# Editing a minibinder against a DjlA N-terminal domain

The surface this binder covered was mostly helical, a patch of leucine, methionine and phenylalanine side chains with charged residues around it. It belonged to a co-chaperone DjlA N-terminal domain-containing protein from Flavobacteriales.

Target sequence: MITYKEKLSLIGDMIELSKVDGKLHEREYEFIKMVADDLKVRDADFDELFKIPNELLVFKSEFKRIEHFYRLALLSHCDNHHHDREHEFLYQLGLKLGLNPFSIKRVLHEMEKSPTRMVEADLLFGIFKEQHN

Starting 72-residue binder: DELSPYARLISDHGLALFIIYKAYVRGKISKETAVDLIIELLSEFRRRKEEFNEDDDFDGILLKIIRIIRAQ

The predicted pose of the binder on its target:
């Protein structure tokens, strides 16, 4: 069972991710609220999470955006029969997460070269550090 | 603050779920693609959860989102 603080961290990360492209769709808000309610996060604590300044979230969220991009890319590699469409989808997803286009392409390329489709964490984050946006 | 390993598993899958839902809501992926991705996410979560001997209802959140998408 995860702690209340860890539940707040998850909800905060969802809110952070929703702010990446500057728009919050009503259904996205409802999603986050539904998850918060299911985790029994109090309304007052939920509302306070929206007060976190974007500038604090941007630095921390880049690291988390890289992790989420990579994990979703790993999940999509479970079905390799549609490489071109999945490759384009993952590339566009990486762009929407605010990641460097050159680094996205290199991560996807390194995953294709790997026998396990996996990339070491140091290489993963090093690719994005080298390209600095 | 650092998350426990189990809390990180929950966070990773919760954020992946939100990414899929966001892509669906914005018309970037079809209803069928979104459901397929969430089903794979649920399967992977259940497999990884076995390593932690934890008892919670996060599976229920993934299933709930599948039902919501199918109803739309």
């Amino acid at each position: 069972m995860i702690t209340y603080k860890e539940k707040l961290s998850l909800i905060g990360d969802m809110i952070e991710l929703s702010k990446v492209d500057g728009k919050l769709h009503e259904r996205e808000y409802e999603f986050i609220k539904m998850v918060a309610d299911d985790l029994k996060v109090r309304d007052a604590d939920f509302d306070e999470l929206f007060k976190i300044p974007n500038e604090l979230l941007v630095f921390k969220s880049e690291f988390k955006r890289i992790e989420h991009f990579y994990r979703l890319a790993l999940l999509s590699h479970c079905d390799n029969h549609h490489h071109d469409r999945e490759h384009e989808f993952l590339y566009q997803l990486g762009l929407k997460l605010g990641l460097n286009p050159f680094s996205i392409k290199r991560v996807l390329h390194e995953m294709e070269k790997s026998p396990t489709r996996m990339v070491e964490a140091d290489l993963l984050f090093g690719i994005f550090k080298e390209q600095h946006n | 603050d650092e998350l426990s390993p189990y809390a990180r598993l929950i966070s990773d899958h919760g954020l992946a779920l939100f990414i899929i839902y966001k892509a669906y809501v914005r018309g970037k992926i079809s209803k069928e693609t979104a459901v397929d991705l969430i089903i794979e996410l649920l399967s992977e979560f259940r497999r990884r959860k076995e390593e932690f001997n934890e008892d919670d209802d996060f599976d229920g959140i993934l299933l709930k989102i599948i039902r919501i998408i199918r109803a739309q």

A script chose the edits, applying each set to the best binder so far, the current lead. Every structure and outcome here was a model's prediction, untested by experiment.

## Design 1: Asp1Ala, Glu44Arg, Glu54Met, Gln72Met

Binder Glu44 lay against target Leu75, and Glu54 hydrogen-bonded to the target's Met1 backbone, while terminal Asp1 and Gln72 only grazed the surface. The edited complex was predicted to be about as tight as the original. Arg44 paired with target Glu86 and Met72 met target Arg27, but the Met1 bond vanished, perhaps offsetting those gains.

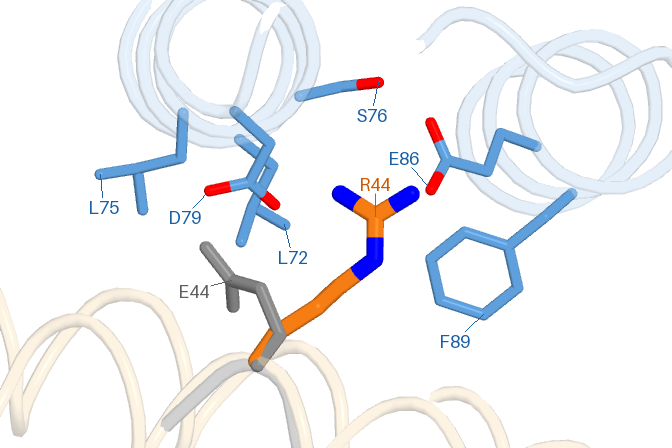
Glu44Arg, with the old side chain gray, the new one orange, and target residues including Leu75, Ser76 and Glu86 blue. Only one of the repeated predictions is pictured each time, with dashes for its possible hydrogen bonds; the discussion ignores those that don't recur across predictions.

## Design 2: Lys64Tyr

Lys64, in the binder's third helix, touched target Met34 and formed a salt bridge with Asp38. In the model, tyrosine looked like a step backward. It kept the Met34 contact but lost the bridge, a likely cost of removing the charge.

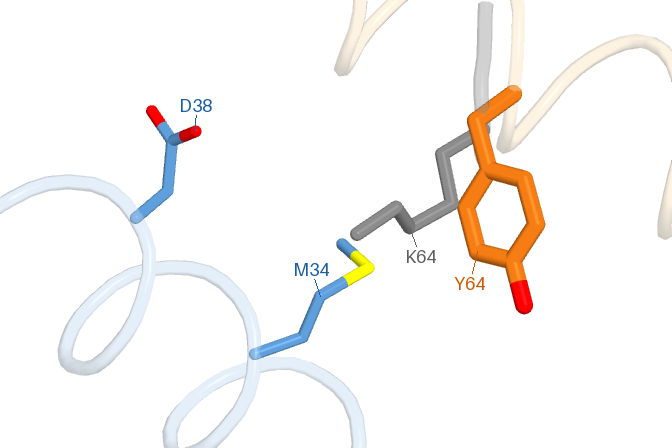
Lys64Tyr beside target Met34 and Asp38.

## Design 3: Ser11Arg, Tyr21Asp, Leu41Pro, Glu54Ala

Binder Tyr21 rested on target Arg27 and Phe31, Glu54 held the target's Met1 backbone, and Ser11 and Leu41 made glancing contacts. These edits were predicted to compromise affinity severely. No reliable binding arrangement emerged. Proline may have disrupted the second helix, though no edit could be blamed individually.

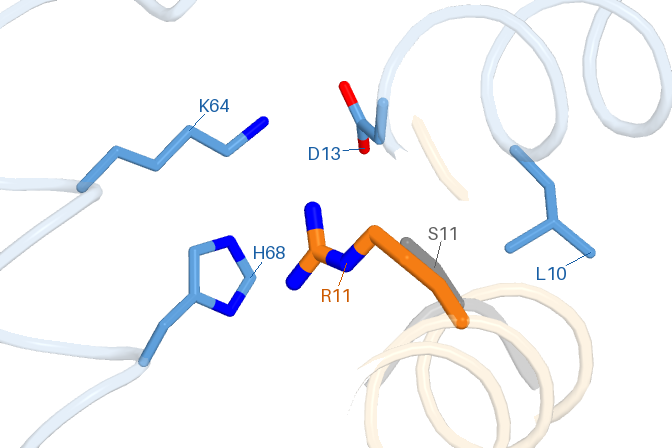
Ser11Arg near target Leu10, Asp13 and His68.

## Design 4: Tyr21Phe

This edit removed the hydroxyl from the first-helix ring lying against target Arg27 and Phe31. Calculations indicated that it was neutral toward complex formation. Phenylalanine kept both contacts, suggesting that the ring did the work.

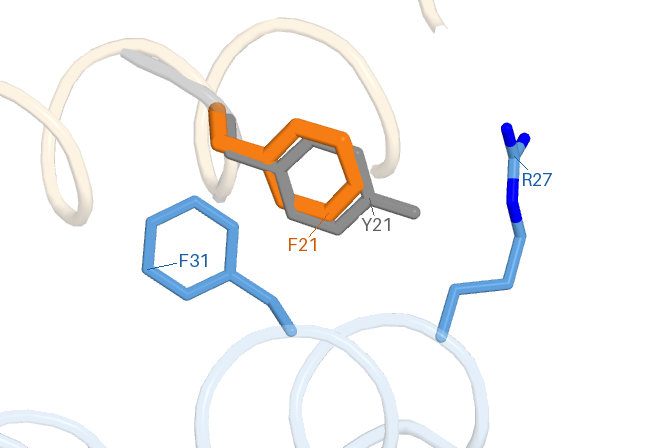
Tyr21Phe with target Arg27 and Phe31.

## Design 5: Lys22Arg

Lys22, in the binder's first helix, paired with target Asp21 and leaned on Glu28. Per the model, arginine probably left recognition intact. It stayed against Glu28 and exchanged the salt bridge for a hydrogen bond to the target's Leu17 backbone, apparently an even trade.

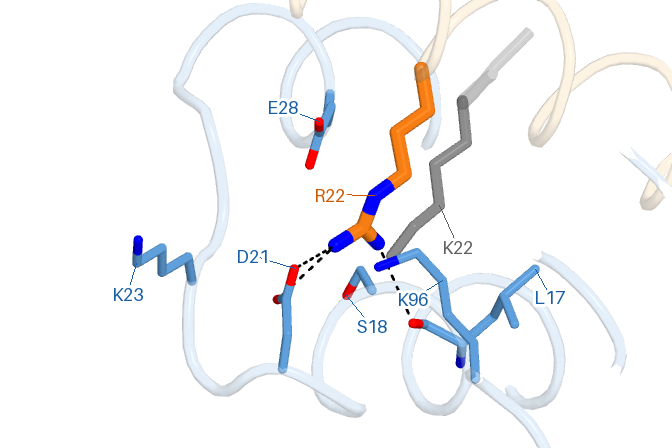
Lys22Arg among target Leu17, Asp21 and Glu28.

## Design 6: Leu15His

Leu15, midway along the binder's first helix, nestled among target Leu10, Asp13, Met14 and His68. Once histidine was in the sequence, predicted affinity was lower. The model could not place this binder with confidence. A polar ring plausibly suited the partly greasy site less well.

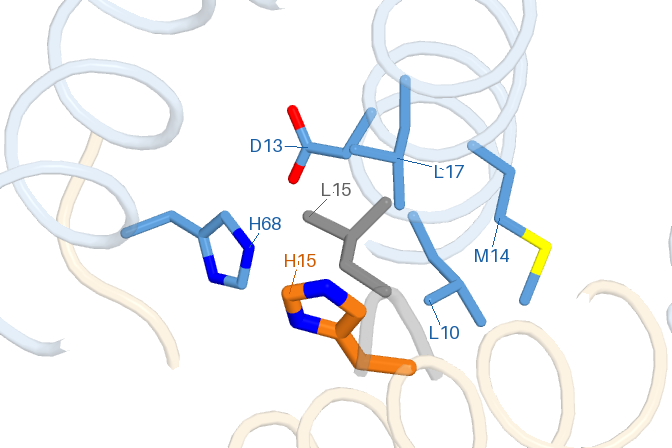
Leu15His with target Leu10, Asp13, Met14 and His68.

## Design 7: Leu15Arg, Lys22Asp, Arg26His, Glu54Gln

Alongside the packed Leu15 and backbone-bonded Glu54, this set replaced binder Lys22 and Arg26, which faced the target's acidic Asp21 and Glu28. The modelled complex was likely looser than with the current lead. Arg15 bridged to target Asp13 and Gln54 kept the backbone bond, but His26 lost arginine's salt bridges and Asp22 put negative charge beside both acids. That mismatch probably contributed.

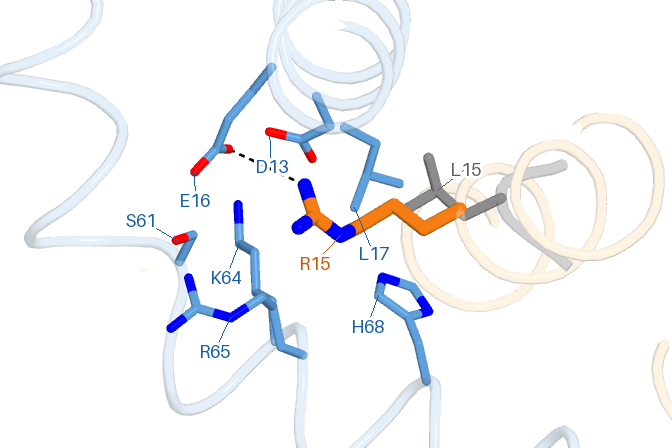
Leu15Arg near target Asp13, Leu17 and His68.

## Design 8: Gln72Asp

Gln72, the binder's C-terminal residue, only brushed target Arg27. The aspartate version looked like an improvement in the model and became the current lead. Asp72 formed a salt bridge with Arg27, and binder Tyr21 gained a hydrogen bond to the same arginine. Complementary charge was the likely reason.

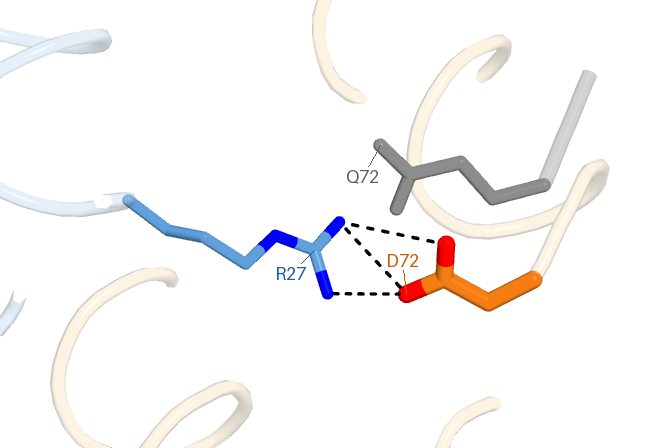
Gln72Asp beside target Arg27.

## Design 9: Ala16Met

Ala16, in the binder's first helix, scarcely reached target Leu72. Methionine was predicted to leave affinity about the same and was not kept. Its longer side chain settled against target Arg71 and Leu72, while binder His13 lost contact with target Leu75, possibly cancelling the benefit.

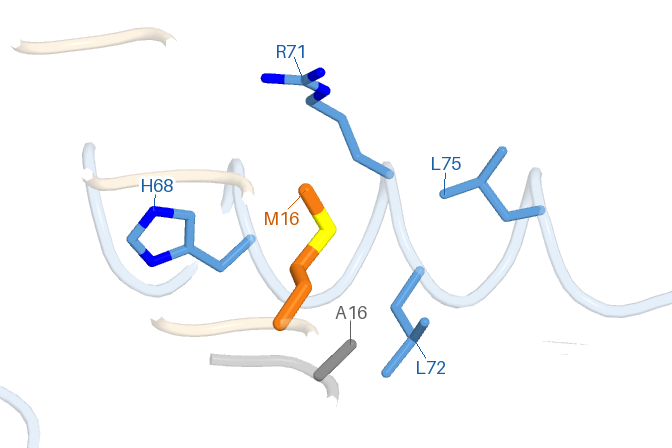
Ala16Met near target Arg71, Leu72 and Leu75.

## Design 10: Asp1Gln, Gly14Ile, Arg26Lys, Lys64Tyr

Binder Asp1 had no steady partner, and first-helix Gly14 hardly met target Met14. Binder Arg26 bridged to target Asp21 and Glu28, as Lys64 did to target Asp38. Calculations indicated that the set favored complex formation, and all four edits entered the current lead.

The binder shifted on the target. Ile14 packed against target Leu10, Met14 and Val35, and binder Phe58 gained target Ile2 and Leu39. Lys26 kept the Glu28 bridge, Tyr64 lost the Asp38 bridge, and Gln1 made little contact. Filling the hydrophobic space beside glycine was a plausible explanation, although Gly14Ile was never tested alone.

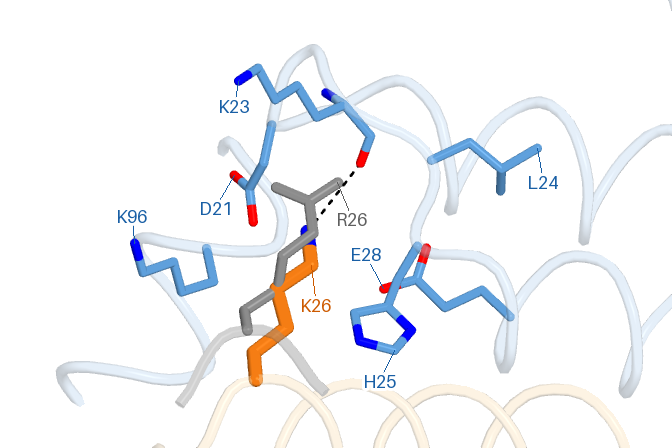
Arg26Lys with target Asp21, Lys23 and Glu28.

## Design 11: Leu15Gln

Binder Leu15 now sat against target Leu10, Asp13 and Met14. Per the model, glutamine probably impaired recognition greatly. It hydrogen-bonded to target Asp13 and His68 and touched Leu17, but left Leu10 and Met14. The polar bonds apparently could not replace that hydrophobic packing.

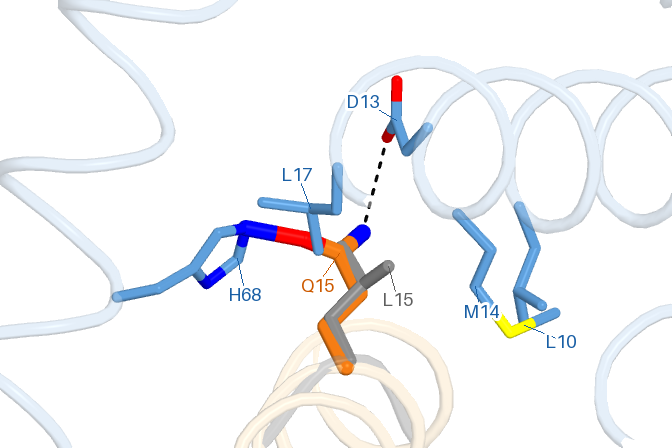
Leu15Gln among target Leu10, Asp13, Met14 and His68.

## Design 12: Phe58Trp

Phe58, in the binder's third helix, contacted target Ile2 and Leu39. With tryptophan in place, expected affinity was essentially unchanged. The larger ring kept only Leu39, so extra bulk seemed to offer nothing.

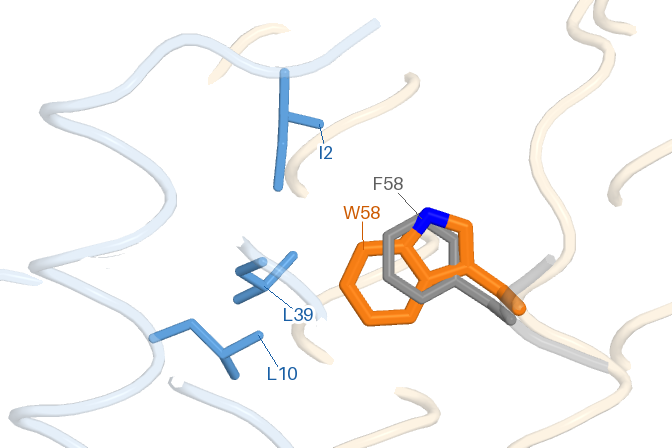
Phe58Trp near target Ile2, Leu10 and Leu39.

## Design 13: Ile68Phe

Ile68, late in the binder's third helix, just skimmed target Arg27. The complex bearing phenylalanine was predicted to be far looser. The new ring also only skimmed Arg27, and binder Tyr21 lost its hydrogen bond to that residue. These small changes did not explain so large a drop.

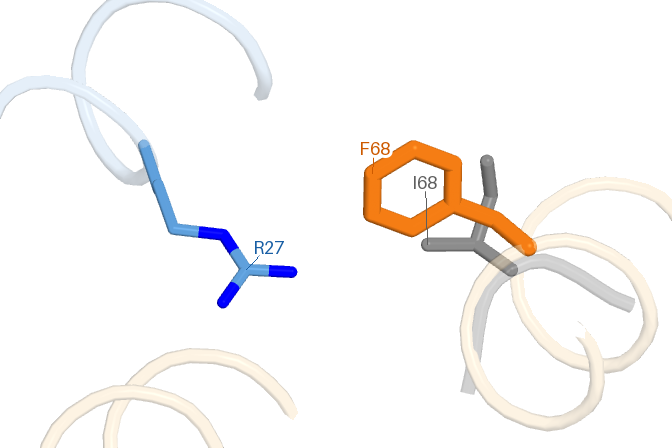
Ile68Phe beside target Arg27.

## Design 14: Asp12Asn, Ile14Gly, Lys22Arg, Lys26Arg

Binder Asp12 grazed target Arg71, Ile14 lay against target Leu10, Met14 and Val35, and both lysines engaged the acidic patch. This design looked like a large step backward in the model. Both arginines bridged to target Asp21 and Glu28, but Asn12 had no steady partner, and Gly14 and binder Phe58 lost their hydrophobic contacts. The missing packing seemed the likeliest cause.

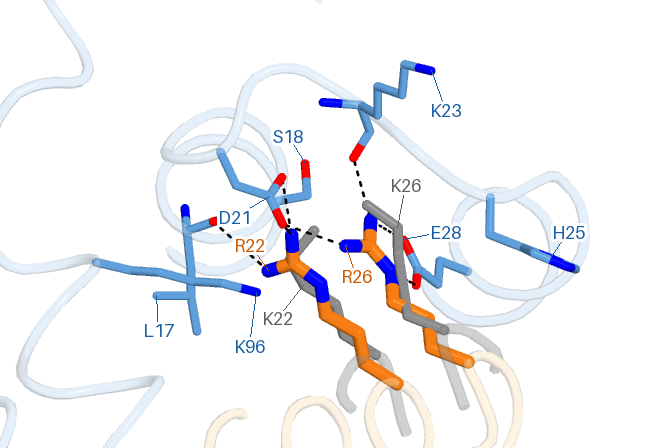
Lys22Arg and Lys26Arg with target Asp21, Lys23 and Glu28.

## Design 15: Tyr21Phe

Binder Tyr21 now hydrogen-bonded to target Arg27, besides resting on it and Phe31. Phenylalanine was predicted to spare affinity. The hydrogen bond disappeared while the packing stayed, again suggesting a dispensable hydroxyl.

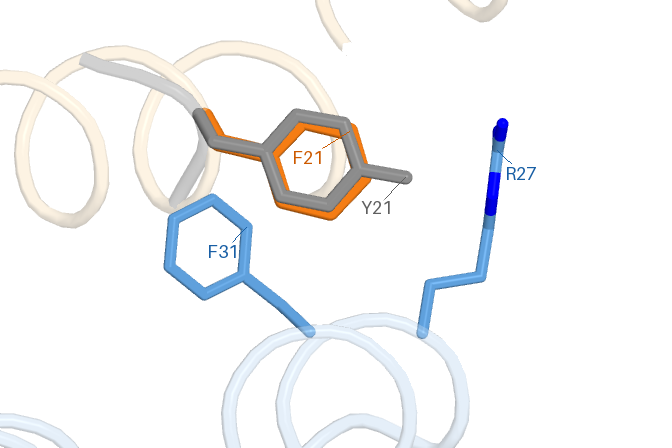
Tyr21Phe against target Arg27 and Phe31.

## Design 16: Leu3Glu, Phe18Ile, Lys26Asn, Asp72Arg

Binder Phe18 reached from the first helix into a pocket of target Met14, Leu17, Ser18, Glu28, Phe31 and Ile32. Binder Leu3 touched target Glu6, while Lys26 and Asp72 paired with target Glu28 and Arg27, respectively. Calculations indicated that the edits strongly disfavored complex formation. No trustworthy pose remained. An underfilled pocket, lost salt bridges and like charges near Glu6 and Arg27 could all have contributed.

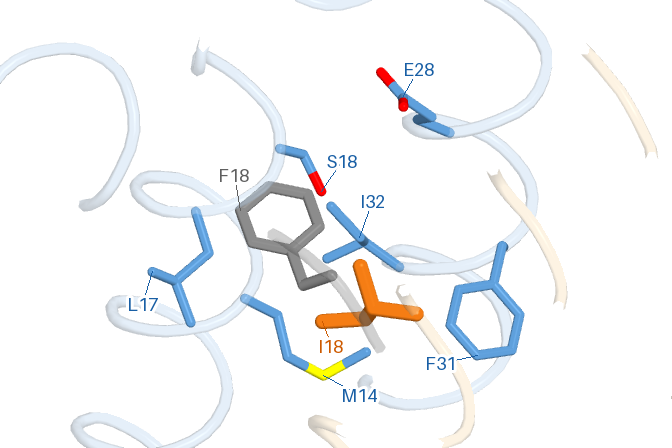
Phe18Ile among target Met14, Leu17, Phe31 and Ile32.

## Design 17: Gln1Asp, Ala7Val, Glu40Gln, Asp72Glu

Binder Ala7 touched target Glu6, Asp72 paired with target Arg27, and Gln1 and Glu40 made only faint contacts. Per the model, these edits probably impaired recognition. Glu72 kept the bridge, Val7 added target Ile2, and Gln40 reached target Thr116. However, binder Ser4 lost its backbone hydrogen bond to Glu6 and binder Tyr6 left Ile2, so a disturbed N-terminal fit may have contributed.

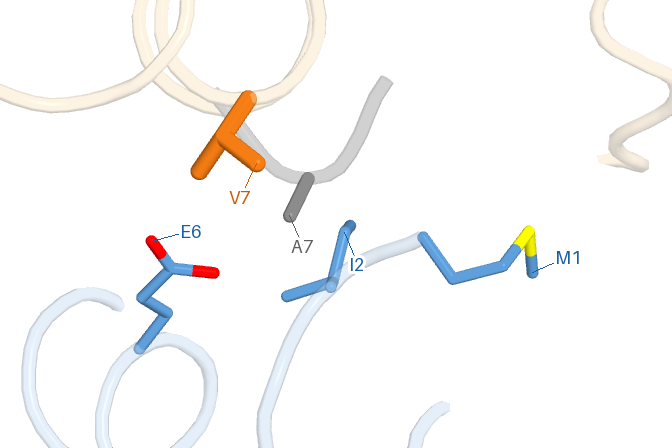
Ala7Val near target Met1, Ile2 and Glu6.

## Design 18: Tyr6Glu

Tyr6, early in the binder's first helix, covered target Met1 and Ile2. Once glutamate was there, computed affinity stayed about level. The new residue hydrogen-bonded to the Met1 backbone as binder Glu54 let go of it, suggesting an adaptable edge of the interface.

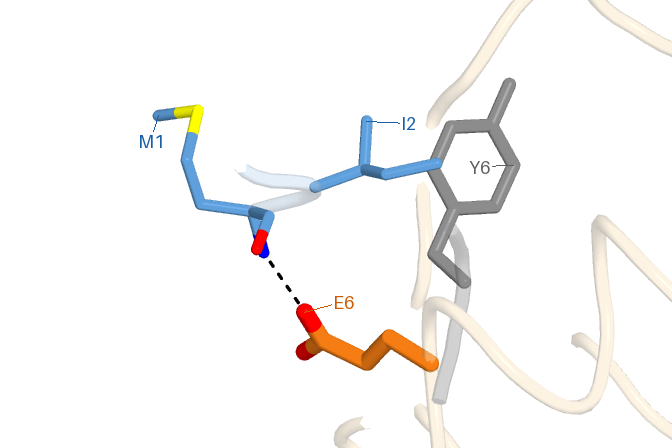
Tyr6Glu beside target Met1 and Ile2.

## Design 19: Ala16Met

In the current lead, Ala16 had no lasting target contact. The complex bearing methionine was predicted to be tighter, and the edit was kept. Met16 packed against target Leu74 and Met118, and binder Arg8 gained contact with target Phe125. The same edit had been neutral in design 9, so the intervening shift had probably brought a more suitable hydrophobic patch within reach.

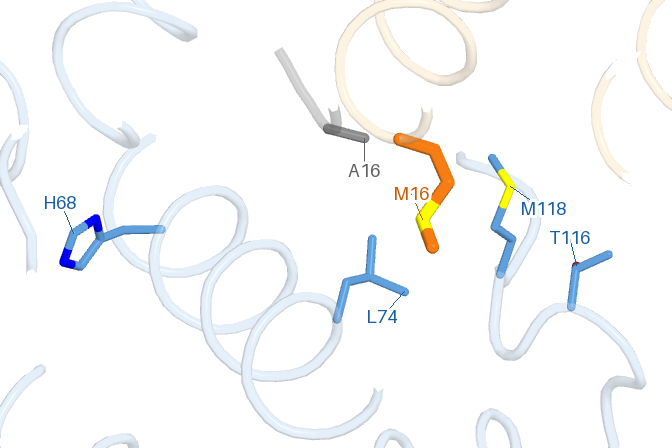
Ala16Met near target Leu74, Thr116 and Met118.

## The resulting binder

Design 19 was the best overall, with a confidently modelled interface and far better predicted binding than the start. It carried Asp1Gln, Gly14Ile, Ala16Met, Arg26Lys, Lys64Tyr and Gln72Asp.

Final sequence: QELSPYARLISDHILMLFIIYKAYVKGKISKETAVDLIIELLSEFRRRKEEFNEDDDFDGILLYIIRIIRAD

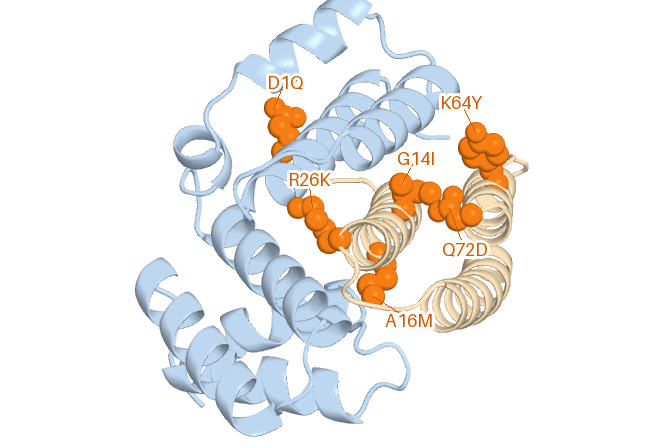
The final complex, with the target pale blue, the binder pale orange, and side chains that differ from the start as orange spheres.

## What this target wants from a binder

The predictions favored a hydrophobic center on the binder's first helix: Ile14 and Leu15 against target Leu10 and Met14, Phe18 in the pocket by target Phe31, and, in the shifted pose, Met16 against target Leu74 and Met118. Single edits supported positions 15 and 16, whereas 14 and 18 changed only in groups.

Around that center, the favored binders had positive side chains at 22 and 26 facing target Asp21 and Glu28, and aspartate at 72 facing target Arg27. Tyrosine or phenylalanine served at binder position 21, and phenylalanine or tryptophan at 58.

The predictions argued against polar residues at binder position 15, phenylalanine at 68, and Lys64Tyr on its own. Less directly, they disfavored glycine at 14, proline within the second helix, and charge reversals at 22 or 72. Added hydrogen bonds and salt bridges did not rescue the modelled designs that gave up central hydrophobic packing.